# Nanobody mutations against a eukaryotic acylphosphatase

The binder covers a face of a eukaryotic acylphosphatase made of β-strands and adjoining loops, where hydrophobic side chains lie among charged and polar ones. It is a 125-residue nanobody (VHH) that makes contact through all three CDRs and part of its framework. Nothing here has been assayed: the structures and the effects on binding are all computed.

Target sequence: MQPASLPYQHITFEVFGRVQGVFFRKHTQRRAAELGLVGWVRNAEHGSVQGEAQGARDAIEAMKIWLRTKGSPKSRIDRCDIIDMPPTQQLSFDAFEVVK

Starting nanobody: QVQLVESGGGSVQAGGSLRLSCAASGRTFIIRVMAWFRQAPGKERENVAVIDFSDGSTYYAESVKGRFTISRDNAKNTVYLQMNSLKPEDTAVYYCAALIIGLGPGGGPGLTHYWGQGTQVTVSS

Numbering runs sequentially along each chain and follows no antibody scheme. Mutations are always in the binder. Each variant is made from, and compared with, the parent sequence, meaning the best design up to that point.

## L111Y

In terms of predicted binding, L111Y is neither a gain nor a loss relative to the parent sequence. In CDR3, L111 packs against target W40 and E52 and makes a backbone hydrogen bond to target Q50. Tyrosine preserves all this and adds a hydrogen bond to E52, with no evident benefit. Leucine stays.

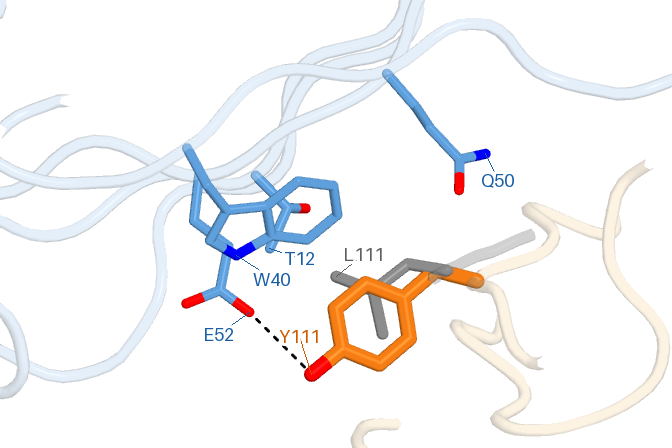
L111Y beside target T12, W40, Q50 and E52, with the old side chain gray, the new one orange and target residues blue. Each close-up shows one of several predicted models, with close polar atoms joined by dashes; the description keeps to bonds found in a majority of the models.

## L99V

L99V vs. the parent sequence: stronger predicted binding. Shortening this CDR3 side chain moves its contact from target T12 to I83, a good hydrophobic partner for valine. Binder H113 now packs against target T12 and D81, and binder T112 reaches target H46, so the gain may come from the loop settling differently. The variant becomes the parent.

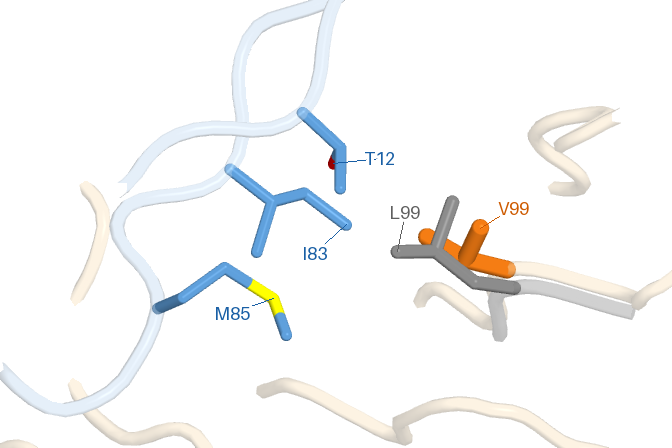
L99V with target T12, I83 and M85.

## D52G+V99L+G110S

Swap in D52G+V99L+G110S and the nanobody is predicted to bind more strongly. In CDR3, G110 only grazes the target, whereas serine hydrogen-bonds to target R42 and Q50. The restored L99 lies against target M85, and binder L111 adds packing on target Q50 and G51. In CDR2, glycine gives up most of D52's contact with target P86.

The serine's bonds are a plausible source of the gain, but no mutation is isolated here. All three are carried forward.

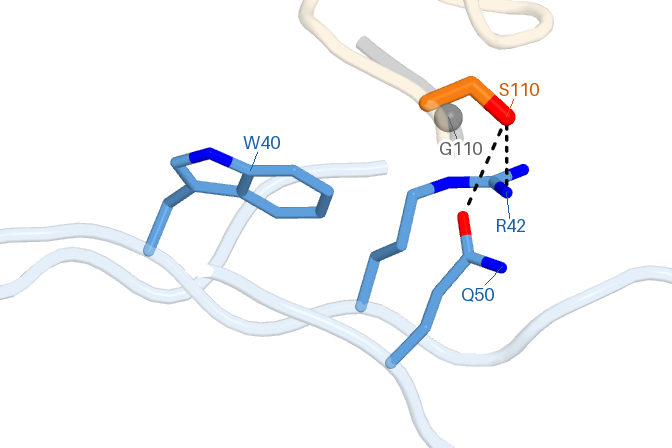
G110S with target W40, R42 and Q50.

## R32L

For binding, R32L is a predicted step backward from the parent sequence. R32 in CDR1 forms a salt bridge with target E52, which leucine trades for packing on target M85. Binder S110 and L111 also lose their side-chain contacts with target Q50. Either loss could account for the decline, and arginine is kept.

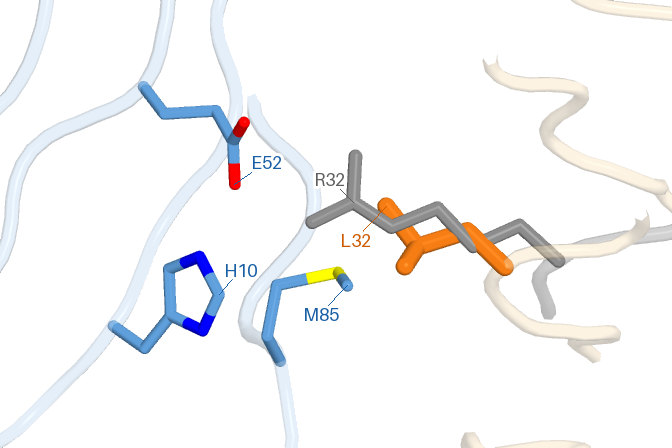
R32L with target H10, E52 and M85.

## T58V+Y59T+L111R

T58V+Y59T+L111R vs. the parent sequence: far weaker in the prediction. The variant has no reliable docked structure, so its contacts are unknown. In the parent's CDR2, T58 skims target P86 and P87, while Y59 rests on target D84. Arginine at 111 would bring a charge into leucine's seat against target W40, a possible cause that cannot be separated from the other two mutations.

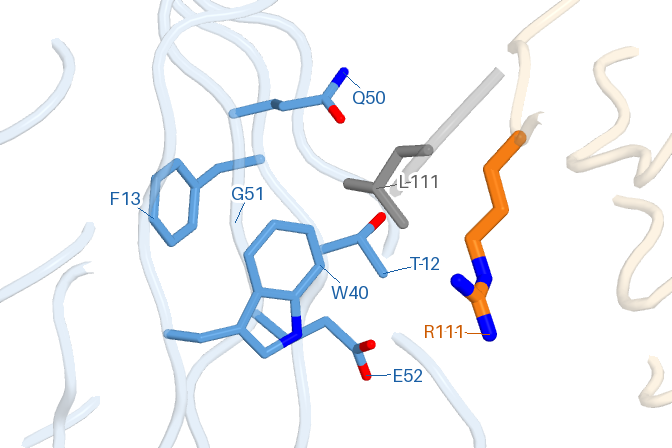
L111R, laid onto the parent's pose, with target T12, W40, Q50 and E52.

## G104D

With G104D swapped in, the nanobody ends up a weaker binder in the model. G104 in CDR3 hardly meets the target. Aspartate forms a salt bridge with target R42 but also comes close to the like-charged target E45. Binder S110 loses its bonds to R42 and Q50, and binder P109 leaves target W40. The new ion pair seems to cost more than it supplies.

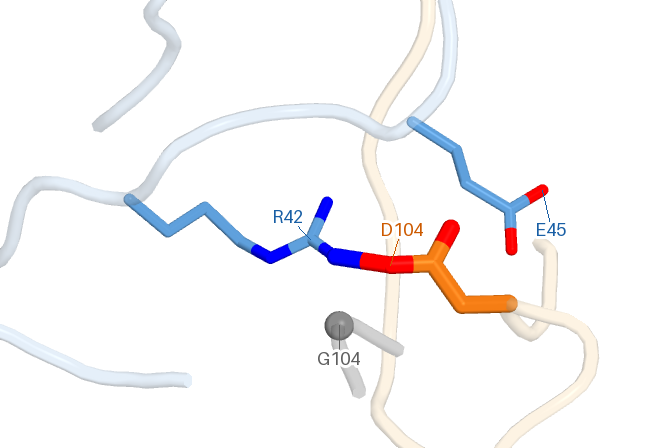
G104D with target R42 and E45, the old binder laid onto the new pose.

## V50E+L99D+S110Y

In terms of predicted binding, V50E+L99D+S110Y is a long step backward from the parent sequence, and no trustworthy pose emerges. In the parent, V50 in CDR2 covers target I83 and L99 covers target M85, both poor partners for a carboxylate. Tyrosine is also much bulkier than the serine that bonds to target R42 and Q50. Any of these mismatches could be responsible.

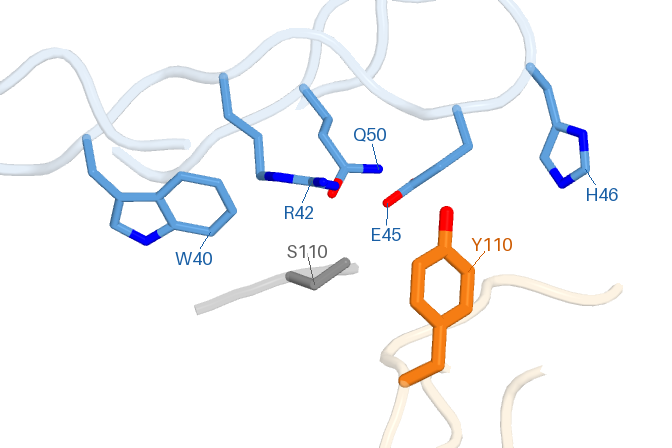
S110Y, laid onto the parent's pose, with target W40, R42 and Q50.

## L111P

L111P vs. the parent sequence: predicted to be much weaker, with no dependable pose. L111 packs against target T12, W40, Q50 and G51, and its backbone bonds to Q50. Proline has less reach, lacks a backbone NH and restricts the loop's shape, so it probably disrupts both the packing and the backbone pairing.

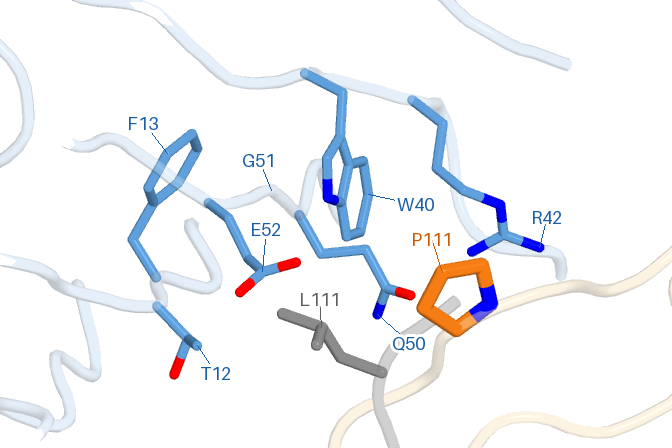
L111P with target T12, W40, Q50 and G51.

## V33M+L99M+S110E

Swap in V33M+L99M+S110E and predicted binding falls sharply. Both methionines keep their predecessors' contact with target M85, with M33 in CDR1 adding target I83 and M99 adding target T12. Glutamate replaces serine's hydrogen bonds to target R42 and Q50 with a salt bridge and packing on R42, while binder V50 comes off I83. The longer side chains may crowd the interface, though the contacts single out no culprit.

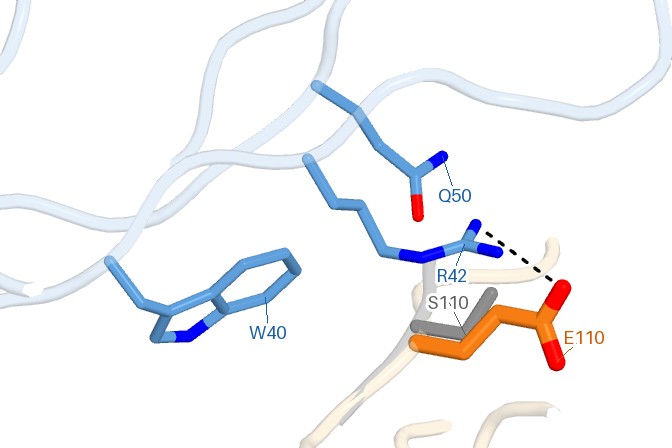
S110E with target W40, R42 and Q50.

## V33D+Y59N+P109Y

In binding terms, V33D+Y59N+P109Y is a large computed loss relative to the parent sequence. N59 exchanges tyrosine's packing on target D84 for hydrogen bonds to the backbone of target D84 and M85, plus packing on M85 and P86. However, D33 sets a charge against the nonpolar M85, and Y109 in CDR3 abandons proline's contact with target W40. Binder S110 also loses its hydrogen bonds. These costs could mask any benefit from asparagine.

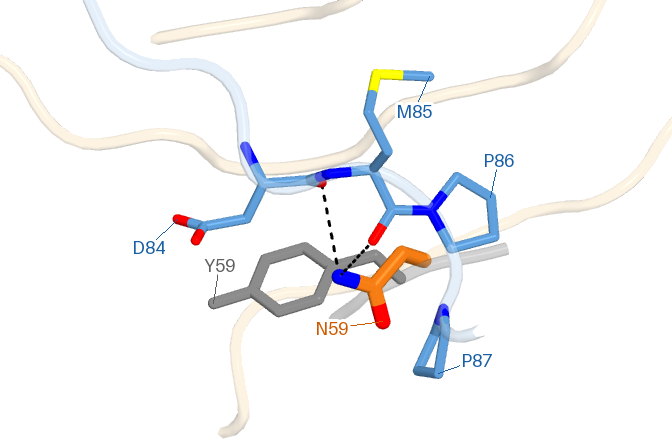
Y59N with target D84, M85, P86 and P87.

## L111Q

L111Q vs. the parent sequence: weaker modelled binding. Glutamine retains the target W40 contact and the backbone bond to target Q50, and gains a hydrogen bond to target E52. It loses leucine's packing on target T12, Q50 and G51. Since tyrosine's bond to E52 brought no gain either, nonpolar bulk appears to matter more here than an extra polar contact.

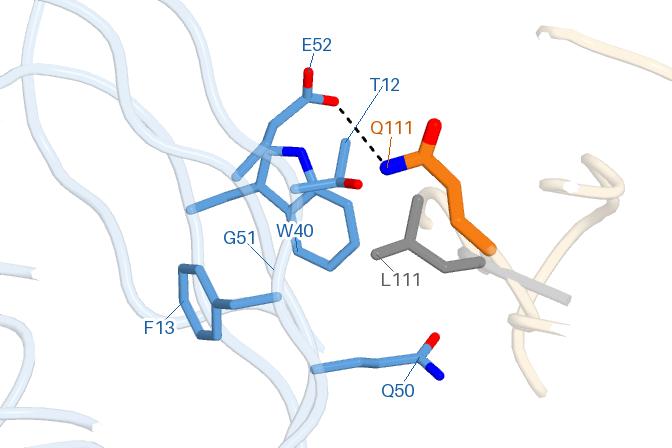
L111Q with target T12, W40, Q50, G51 and E52.

## S57E+S110N+L111Y

Introduce S57E+S110N+L111Y and the nanobody is expected to bind far more weakly. E57 in CDR2 still rests on target P86, and N110 keeps serine's bonds to target R42 and Q50. Y111 holds target W40 and the backbone bond but loses packing on target T12, Q50 and G51, and binder P109 slips off W40. Enlarging neighbors 110 and 111 together may strain the loop, but the surviving contacts leave the size of the drop unexplained.

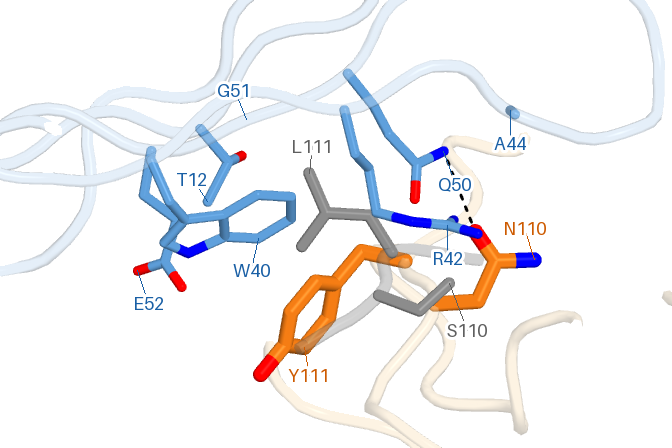
L111Y and S110N with target T12, W40, R42 and Q50.

## P109I

In terms of predicted binding, P109I is a setback relative to the parent sequence. Proline lies against target W40, while isoleucine loses that contact and only brushes target R42. Binder L111 also stops packing on target Q50 and G51. Hydrophobicity alone seems insufficient, perhaps because proline's ring both fits the tryptophan and shapes the loop.

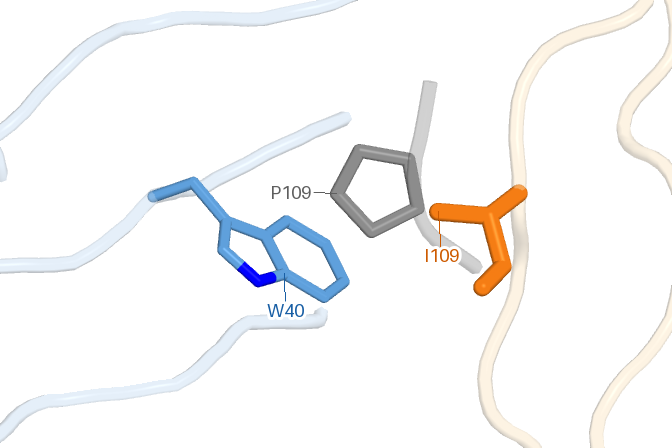
P109I with target W40.

## Y59S

Y59S vs. the parent sequence: stronger, by prediction. Tyrosine leans on target D84, whereas serine hydrogen-bonds to its backbone. Binder L99 gains packing on target T12 and I83, and binder S110 on target R42. The small side chain may let the surfaces seat better.

The gain comes despite losing the salt bridge from binder R32 to target E52, the packing of binder L111 on target G51, and that of binder H113 on target I83. This variant becomes the parent.

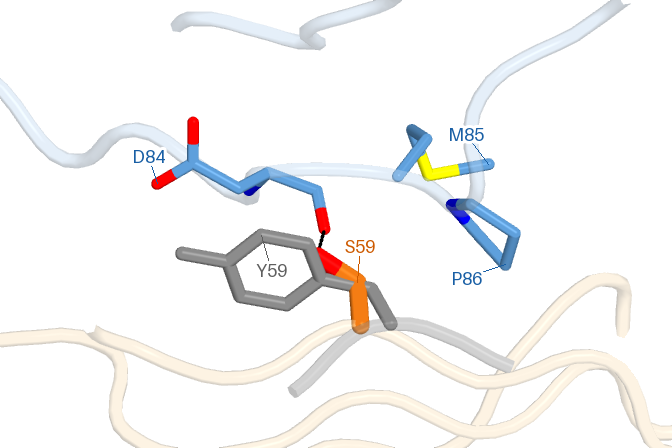
Y59S with target D84, M85 and P86.

## S59R

Swap in S59R and the nanobody ends up a much weaker predicted binder. In place of serine's bond to the target D84 backbone, arginine makes a salt bridge with D84, hydrogen-bonds to target Q9 and the M85 backbone, and packs along D84, M85 and P87. It also approaches the target's R57, and binder L99 and L111 lose some packing. Charge repulsion and bulk probably outweigh the added contacts.

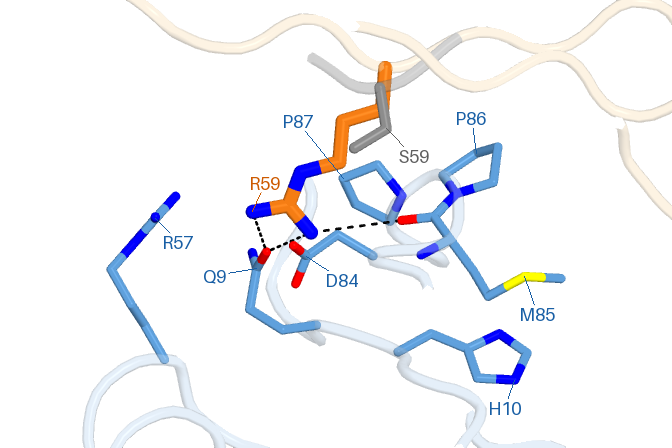
S59R with target Q9, R57, D84, M85 and P87.

## I101L

For predicted binding, I101L is a step down from the parent sequence. I101 in CDR3 scarcely reaches target E52, and leucine makes only glancing contact with E52 and target W40. The contacts do not explain the loss, though isoleucine's β-branching might help shape the loop.

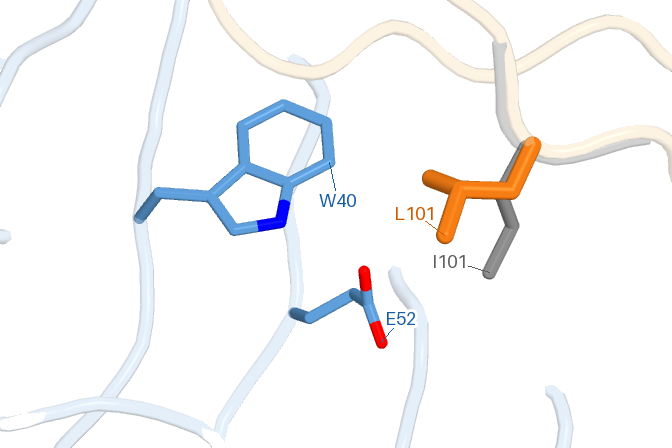
I101L with target W40 and E52.

## P105D

P105D vs. the parent sequence: far weaker computed binding. P105 in CDR3 sits at the fringe of the interface, near target R42, E45 and K100. Aspartate puts a negative charge beside E45 and removes proline's backbone restraint, either of which could hurt. Regaining the salt bridge between binder R32 and target E52 does not compensate.

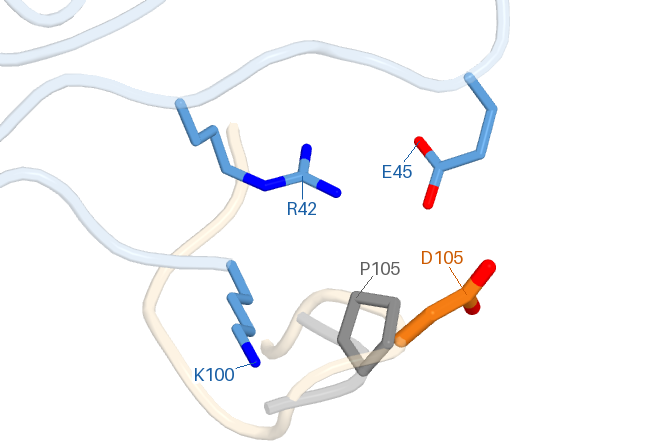
P105D with target R42, E45 and K100.

## V33S+P109Y+L111Y

With V33S+P109Y+L111Y in place, the nanobody is predicted to bind far more weakly and has no credible pose. Serine offers less nonpolar surface than V33 to target M85, and the tyrosines replace both residues that cover target W40. Every variant lacking P109 does worse than its parent, which makes that mutation a suspect, but its share is unknown.

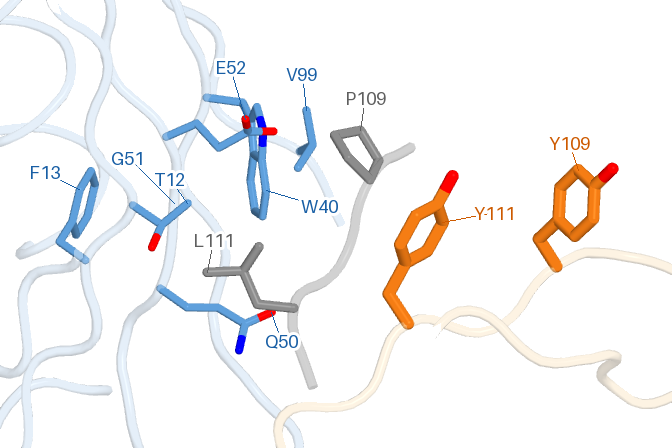
L111Y and P109Y, laid onto the parent's pose, with target T12, W40, Q50 and V99.

## The resulting design

The best design overall is the Y59S variant, which differs from the start by D52G+Y59S+G110S, with position 99 back at leucine. It is predicted to bind far better than the starting nanobody, and its interface is modelled with confidence.

Final nanobody: QVQLVESGGGSVQAGGSLRLSCAASGRTFIIRVMAWFRQAPGKERENVAVIGFSDGSTSYAESVKGRFTISRDNAKNTVYLQMNSLKPEDTAVYYCAALIIGLGPGGGPSLTHYWGQGTQVTVSS

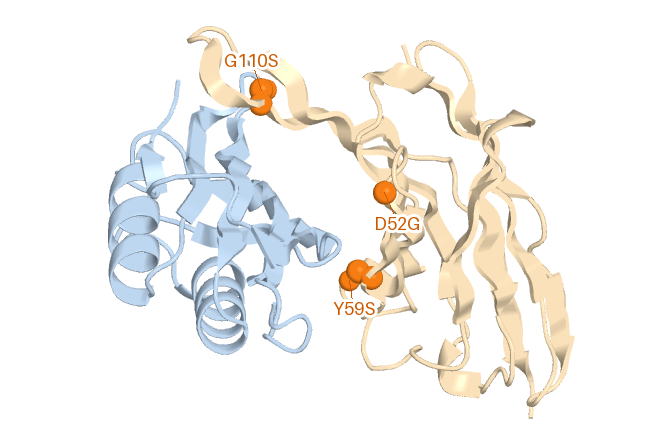
The whole final complex, with the target pale blue, the binder pale orange and the side chains that differ from the start as orange spheres.

## What this target wants from a binder

The predictions favor modest aliphatic side chains over target I83 and M85, supplied by binder V33, V50 and L99 and supported by framework F37 and N47. At target W40 they favor proline at binder 109 and leucine at 111, with the backbone of 111 bonded to target Q50. Tyrosine at 111 is tolerated in the starting design but adds nothing.

Small polar residues suit the rim in these models. Binder S59 joins N47 in bonding to the backbone of target D84. Binder S110 bonds to target R42 and Q50, although its benefit is seen only in combination. Binder H113 bonds to target E14, and binder S57 rests on target P86. The predictions also favor keeping binder R32 and I101, even though neither makes a firm contact in the final complex.

They argue against acidic residues at binder 104 or 105 near target E45, arginine at 59 near target R57, and proline or glutamine at 111. Variants that put charges on the hydrophobic patch also fare badly, though always alongside other mutations. On this surface, a new salt bridge or hydrogen bond is no guarantee of better predicted binding, especially when it displaces existing packing.